Variants of a nanobody against KINB signaling pathway activation protein

The target is KINB signaling pathway activation protein, from Bacillales.

Target sequence: MAVILGLQELQKEKQLKFERRLLRELSIDDMKGRIQRYFGQDFMEVLVEGYFDVAIEAFLLGANYSKFGYYGESVDDVRARCFKEEKFLIDTLFNFILYWREVTANNAFDEGLFYCCEGFVGEWWQDGFKTGEKRYKMKLH

Starting nanobody, numbered sequentially along the chain: QLQLVESGGGLVQAGGSMRLSCAASRNIGRMIVGWHRQAPGKQRELVAKIYDEYTNYADSVKGRFTISRDNTKNTVYLQMNSLKVEDTAVYYCAAFEMRANRIYWGQGTQVTVSS

This is the structural model for those sequences.
């Protein structure tokens, strides 16, 4: 029991250190700029921390799966491995924005907003994947 | 998970005031929290919501109702003033947790406004 807990704490600490190193490459200005590019006038500044949280999670998702790309899988095949996780982030951001935006109950699907969320999450995923691949390459050298 | 418990409902005369409370079992400071109501024979409707310091209200309650929160108590309030008979409904607290992509609902509290 104690040995198992100690290993879990070490693995958690190692993962947090890895994530902190990756996140040093992100800036608030870059995240805001990408929000503006994908959402434009639909950007809801009151929700900005939610956009940041999703961007960070998408970036880390791509980075955490990048080892498969380094070991030979195509980007598309790696993205398919985490399709459900990526979809969850897309749906999460979409529902967060819709939940705040609605004053009256209206369940109409906003296809344009959904595509903005999909593109935003996908681009952060790709950046994380590229950054993670670079770091794995450096570790092996 | 998250439990939400409403309190403060009851019977009140038209023109009166009432304050509802929604106590949460854990921190709700990063959640969108709102009050909804459902009158007999009607669909559930949003009354007010709060995220961080920002609030939004249904047109039917603007100027009469105020949503607020105390993050030290994990509690959201709905102050209802100048109550009307048409405000009679079951009032529900709801919180949207983005990281879980999940809405949590309370059990509701009855508000009855008599003429």
């Amino acid at each position: 029991m104690a040995v198992i807990l100690g290993l879990q704490e070490l693995q958690k600490e190692k993962q947090l250190k890895f994530e902190r190193r990756l996140l040093r490459e992100l800036s608030i200005d870059d995240m805001k700029g990408r929000i503006q590019r994908y959402f434009g006038q639909d950007f809801m500044e009151v929700l900005v921390e939610g956009y940041f949280d999703v961007a960070i999670e998408a970036f880390l998702l791509g980075a955490n799966y990048s080892k498969f790309g380094y070991y030979g899988e195509s980007v598309d095949d790696v993205r398919a491995r985490c399709f459900k996780e990526e979809k969850f982030l897309i749906d999460t951001l979409f529902n967060f924005i819709l939940y705040w935006r609605e004053v009256t109950a209206n369940n109409a699907f906003d296809e344009g907003l959904f595509y903005c969320c999909e593109g935003f999450v996908g681009e952060w995923w790709q950046d994380g994947f590229k950054t993670g691949e670079k770091r794995y390459k450096m570790k092996l050298h | 998970q998250l439990q939400l418990v409403e309190s403060g409902g009851g019977l009140v005369q038209a023109g009166g005031s009432m304050r509802l409370s929604c106590a949460a079992s854990r921190n709700i400071g990063r959640m969108i929290v709102g009050w909804h109501r459902q009158a007999p024979g009607k669909q559930r409707e949003l009354v007010a919501k709060i995220y961080d310091e920002y609030t939004n209200y249904a047109d039917s309650v603007k100027g009469r109702f105020t949503i607020s929160r105390d993050n030290t108590k994990n509690t959201v309030y709905l102050q209802m003033n100048s109550l009307k008979v048409e405000d009679t409904a079951v009032y529900y607290c709801a919180a949207f947790e983005m990281r879980a992509n999940r809405i949590y609902w309370g059990q509701g509290t009855q508000v009855t406004v008599s003429s």

All structures and outcomes described here are computed predictions, and none has been measured in an experiment.

What happens with I103L, in the nanobody's CDR3, where the isoleucine rests against target Y99? Predicted affinity increases, and this variant becomes the incumbent, the best design so far and the one on which further mutations are made. The leucine lies against the same tyrosine. The two side chains have equal size and differ in where they branch, so leucine may fit the ring more comfortably, though the contacts alone do not explain the gain.

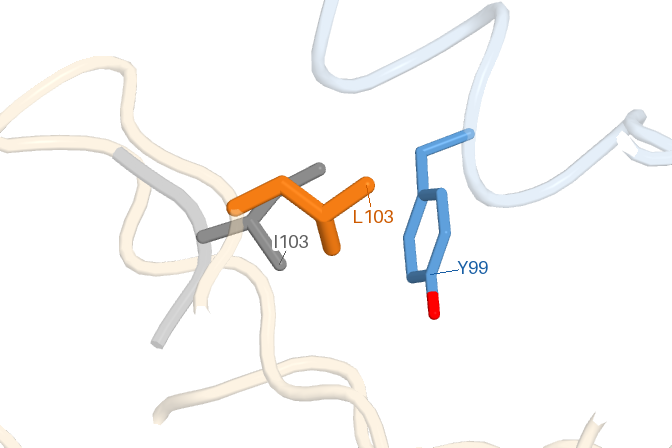
I103L beside target Y99, with the old side chain in gray, the new one in orange and the target in blue. Only one of the repeated predictions is pictured each time, with dashes for its possible hydrogen bonds; some don't hold up in repeat predictions, and the text doesn't count them.

How does the design respond to F96K, which puts lysine in place of a CDR3 phenylalanine that touches target N95, F96 and Y99? Predicted affinity decreases sharply, and the incumbent stays. The variant cannot be placed on the target with any confidence, so there are no new contacts to inspect. A likely reason is that a flexible, charged chain replaces a broad nonpolar ring among aromatic neighbours, where burying a charge is costly.

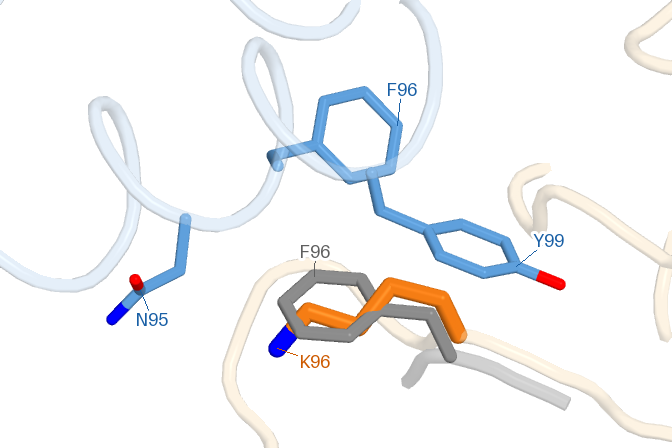
F96K on the binder, with target N95, F96 and Y99.

What about N56I+A100G, given that binder N56 in CDR2 has no lasting contact with the target and A100 in CDR3 only grazes target F88? The pair increases predicted affinity, and both mutations are carried forward. Binder I56 now lies against target W100, while G100 remains at the edge of F88. A hydrogen bond from the binder's framework H36 to target Y99 is lost. Extra nonpolar cover for the tryptophan is a plausible source of the gain, but glycine could also ease the shape of the loop, and the two effects cannot be separated here.

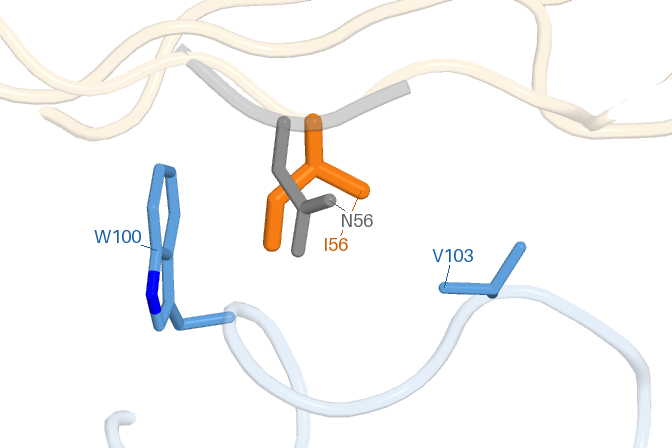
N56I, with target W100 and V103.

What follows from I56S+G100A, which replaces that isoleucine on target W100 with serine and returns alanine to the spot near target F88? There is a large decrease in predicted affinity, so I56 and G100 stay. The serine still reaches W100 and the alanine still brushes F88, but binder K49 loses its hydrogen bonds to the backbone of target Y99 and E102. A small polar side chain probably covers the tryptophan poorly and may let the neighbouring contacts loosen, although the alanine could share the blame.

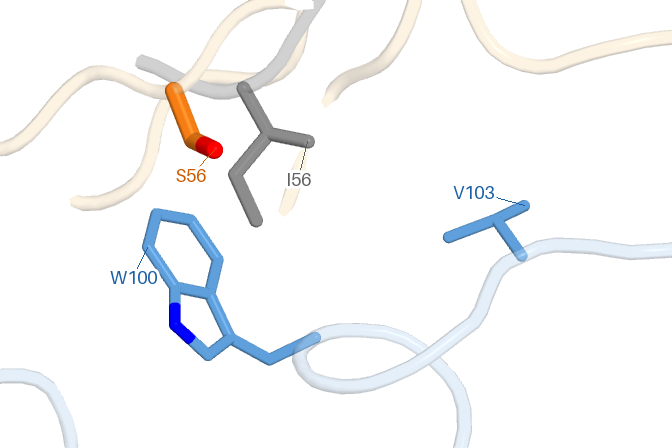
I56S, with target W100 and V103.

Binder Y54 in CDR2 sits against target V46 and W100, while binder N101 in CDR3 touches target F88 and T92 and hydrogen-bonds to N95. Where does Y54H+N101R take the design? Predicted affinity decreases steeply, and neither mutation is kept. The histidine retains the tyrosine's partners. The arginine still touches F88 and T92 and adds a salt bridge to target D91, but the hydrogen bond to N95 is gone. A new salt bridge need not repay the cost of drawing two charges out of water, and the smaller, more polar histidine may also suit its nonpolar neighbours less well.

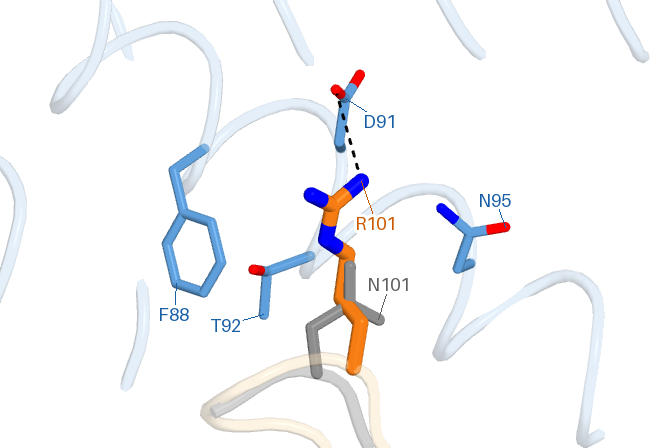
N101R, with target F88, D91, T92 and N95.

Binder M98 in CDR3 lies among target G50, V54, T92 and F96. What comes of M98D+N101Y, which changes it along with the asparagine bonded to target N95? The result is a large decrease in predicted affinity, leaving the incumbent in place. No reliable bound arrangement emerges. Aspartate would bring a charge into a mostly nonpolar site close to the acidic target D53, and tyrosine may be too bulky for the asparagine's place. Either could account for the loss.

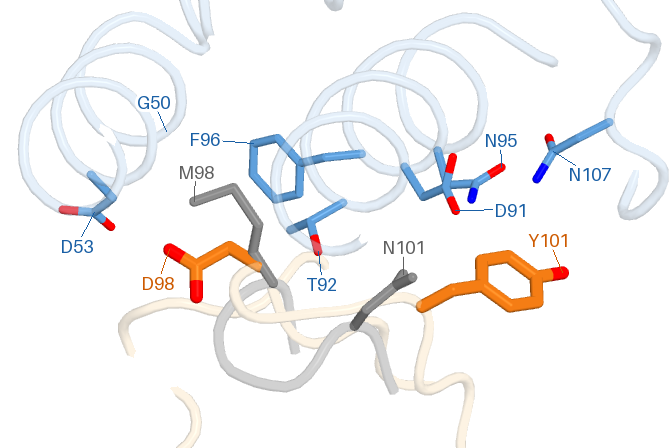
M98D+N101Y, with target G50, D53, D91, T92, N95, F96 and N107.

How does I50S+F96V fare, when binder I50 in CDR2 scarcely reaches target W100 and binder F96 meets target N95, F96 and Y99? Predicted affinity decreases greatly, and the variant is set aside. Its position on the target is too uncertain to read. Valine is nonpolar but has much less reach than phenylalanine, which suggests that greasiness alone may not be enough at binder position 96. The serine could also do harm, perhaps by weakening the nanobody's own packing beneath CDR2.

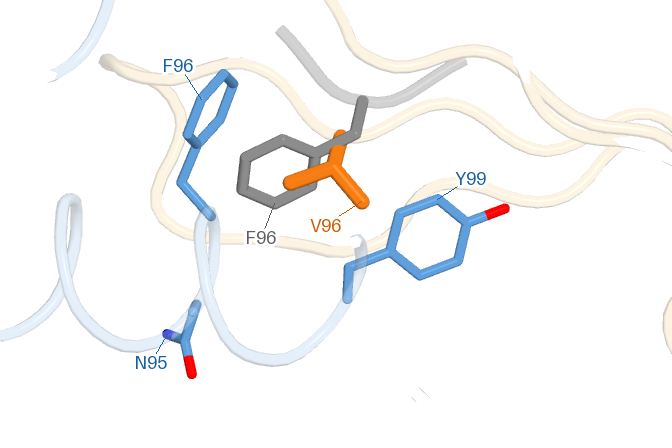
F96V on the binder, with target N95, F96 and Y99.

And M98L+G100S, which alters the methionine among target G50, V54, T92 and F96 and the glycine on the fringe of target F88? Predicted affinity increases, and both mutations join the incumbent. Leucine keeps the methionine's partners, serine only skims F88, and the hydrogen bond from binder H36 to target Y99 returns. Leucine may fill the same nonpolar site with less flexibility to give up on binding, and serine may steady the loop compared with glycine. Neither is tested alone, so the credit belongs to the pair.

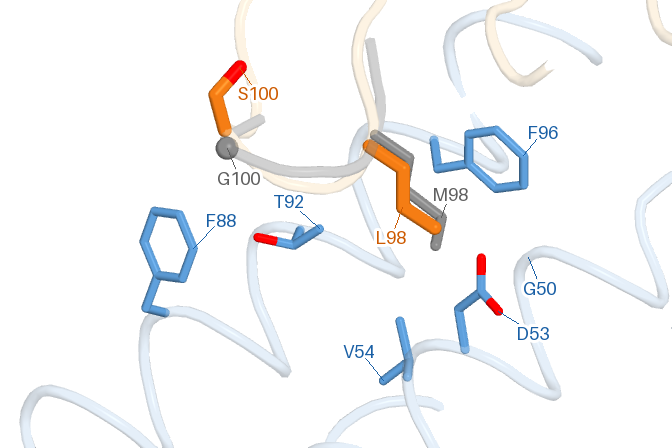
M98L+G100S, with target G50, D53, V54, F88, T92 and F96.

What does I32M do in CDR1, where the isoleucine nestles against target F96, Y99 and W100? It brings a large decrease in predicted affinity, and I32 is retained. Methionine touches the same aromatic residues, but there are changes elsewhere. Binder K49 loses its hydrogen bonds to the backbone of target W100 and E102 and comes to lean on Y99, and binder N101 no longer nestles against target N95. The longer, unbranched chain probably fits this cluster differently and disturbs its neighbours, so even a swap between nonpolar residues can be costly.

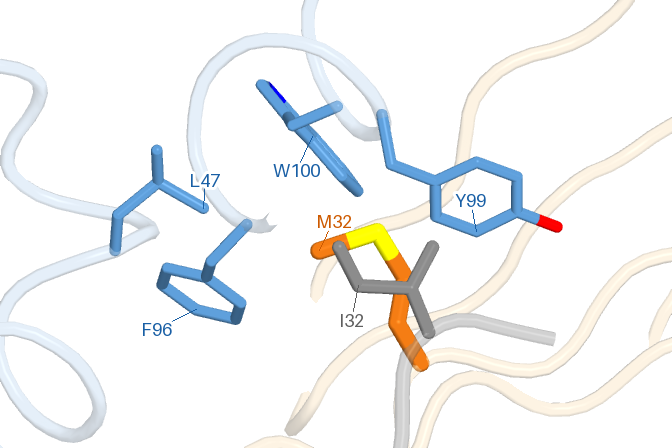
I32M, with target L47, F96, Y99 and W100.

Binder A94, at the base of CDR3, makes only glancing contact with target Y99. What is the effect of A94V? Predicted affinity is essentially unchanged, and the incumbent keeps its alanine. Valine makes the same marginal contact with the tyrosine. There seems to be room for a slightly larger side chain, but little for it to gain.

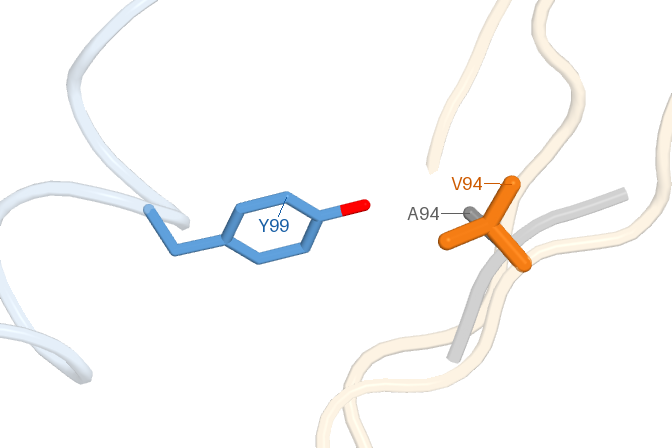
A94V, with target Y99.

What if the same alanine at the edge of target Y99 becomes tyrosine, in A94Y? Predicted affinity decreases by a wide margin, and the mutation is dropped. The new ring finds no stable partner on the target, and binder H36 loses its hydrogen bond to Y99. A side chain this large may crowd the surrounding binder residues and distort the surface that receives the target's tyrosine.

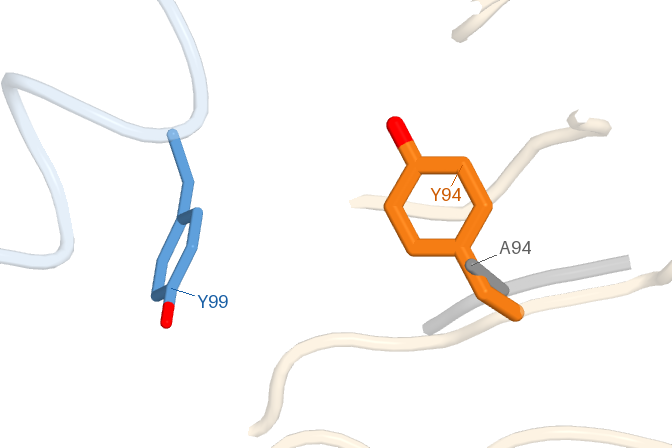
A94Y, with target Y99.

Which way does F96L+S100E go, replacing the binder's ring against target N95, F96 and Y99 and the serine that brushes target F88? Predicted affinity decreases, though less severely than in the other variants at position 96, and the incumbent stands. Leucine holds on to target F96 and Y99 but loses N95, while glutamate remains peripheral to F88. Binder L98 also slips off target V54, and binder N101 loses its close packing with N95. Leucine appears to be only a partial substitute for the ring, although the added charge may contribute too.

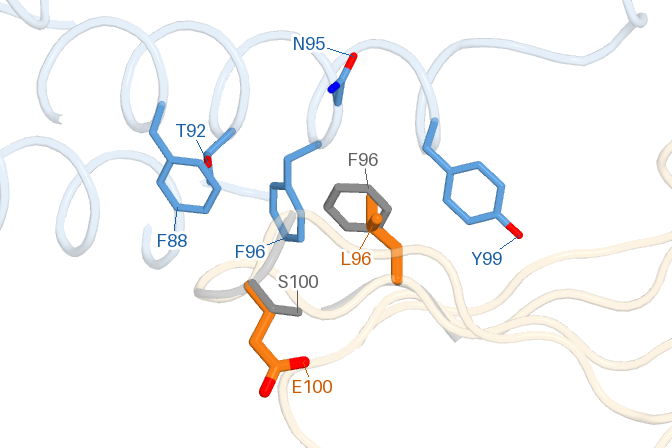
F96L+S100E on the binder, with target F88, T92, N95, F96 and Y99.

How about A94K, which puts a long, positively charged chain where alanine just reaches target Y99? A large decrease in predicted affinity follows, so the alanine stays. Lysine makes only faint contact with target E102 and forms no salt bridge. Meanwhile binder H36 loses its bond to Y99, binder Y51 parts from target L47, and binder L98 parts from target V54. Taken with the valine and tyrosine variants, this suggests a position with space only for small side chains.

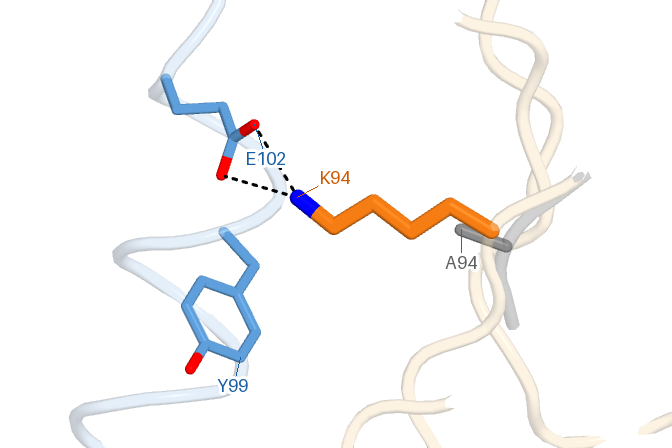
A94K, with target Y99 and E102.

Binder R30 in CDR1 forms salt bridges with target E49 and D53, and binder Y54 covers target V46 and W100. What happens when they trade residue types in R30Y+Y54R? Predicted affinity decreases markedly, and the incumbent is unchanged. Y30 has no persistent contact with the target, while R54 still lies along V46 and W100. Binder K49 loses its hydrogen bond to the W100 backbone and settles against target Y99. The cause could be the missing salt bridges, the charge placed on a nonpolar patch, or both.

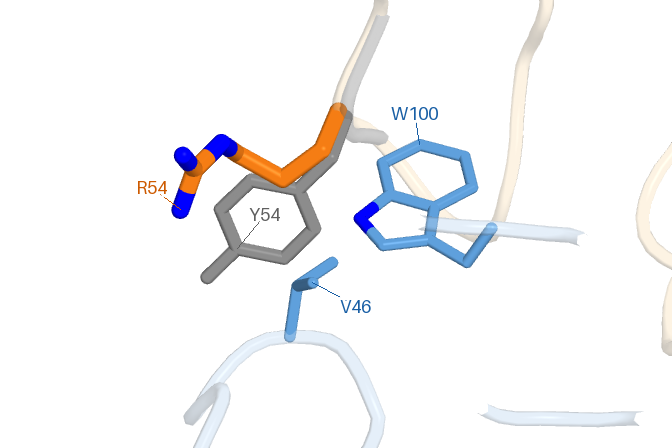
Y54R, with target V46 and W100.

What should we expect of R30I+I32W, which changes both the arginine paired with target E49 and D53 and the isoleucine against target F96, Y99 and W100? Predicted affinity decreases heavily, and both mutations are discarded. The nanobody shifts on the target, and neither new side chain keeps a regular contact. Binder L46 leaves target V103, binder Y51 leaves target V46, and binder K49 loses its hydrogen bond to the backbone of target E102. Tryptophan is probably too large for the isoleucine's place, though the change at position 30 may add to the damage.

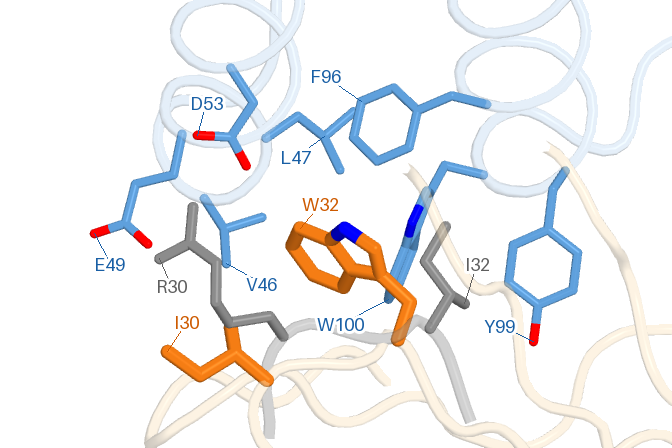
R30I+I32W, with target V46, L47, E49, D53, F96, Y99 and W100.

What of R30K alone, which exchanges the arginine bridging target E49 and D53 for another positive residue? Predicted affinity stays about level, and the incumbent keeps R30. The lysine makes no steady contact with the target, so the salt bridges vanish at little apparent cost. They may be exposed to water and worth little, or a positive charge near the acidic patch may suffice. This also cautions against blaming the two preceding losses on those salt bridges alone.

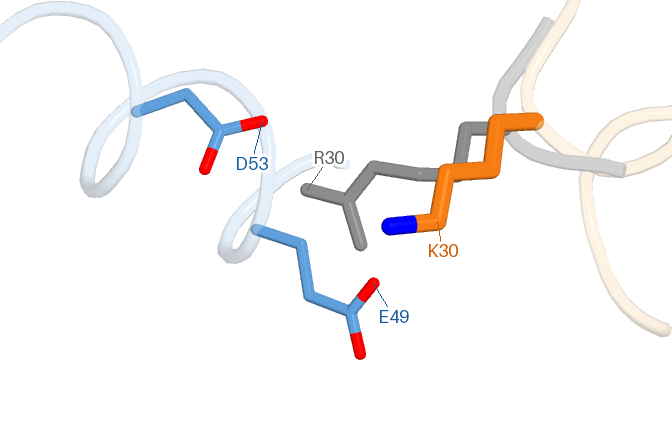
R30K, with target E49 and D53.

The best design overall is the incumbent carrying N56I+M98L+A100S+I103L relative to the start. Its predicted affinity is far higher than that of the starting nanobody, and its interface is modelled with moderate confidence.

Final sequence: QLQLVESGGGLVQAGGSMRLSCAASRNIGRMIVGWHRQAPGKQRELVAKIYDEYTIYADSVKGRFTISRDNTKNTVYLQMNSLKVEDTAVYYCAAFELRSNRLYWGQGTQVTVSS

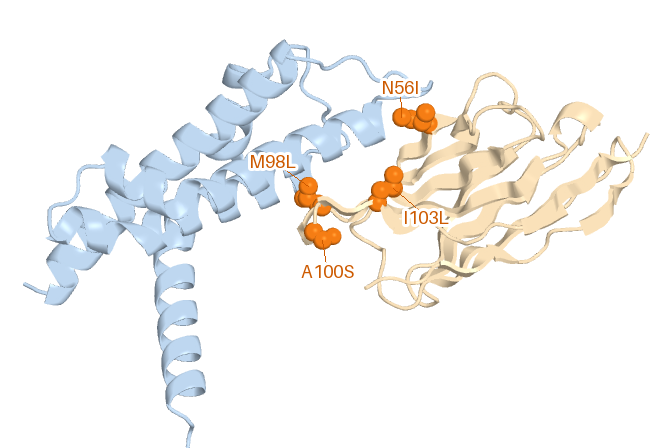
The whole final complex, with the target in pale blue, the binder in pale orange and the side chains that differ from the start as orange spheres.

So what does this target want from a binder? The predictions favor closely fitted nonpolar side chains around target F96, Y99 and W100. On the binder, that means isoleucine at 32, phenylalanine at 96 and leucine at 103, with Y51, Y54 and a nonpolar residue such as isoleucine at 56 gathered around the target's tryptophan. Leucine at 98 suits the neighbouring site formed by target G50, V54, T92 and F96, although the evidence for positions 54, 56 and 98 comes only from paired mutations.

Around that core, the favored design has hydrogen bonds from binder K49 to the target backbone at Y99, W100 and E102, from binder N101 to target N95, and from binder H36 to target Y99. Several large predicted losses coincide with broken K49 bonds, whereas the H36 bond disappears in one variant that improves. Binder position 30 accepts arginine or lysine, position 94 accepts alanine or valine, and small residues at 100 accompany the gains. The predictions argue against charges on the nonpolar patches, longer or bulkier side chains at binder positions 32 and 94, loss of the ring at binder position 96, and counting on a new salt bridge to make up for a poorer fit.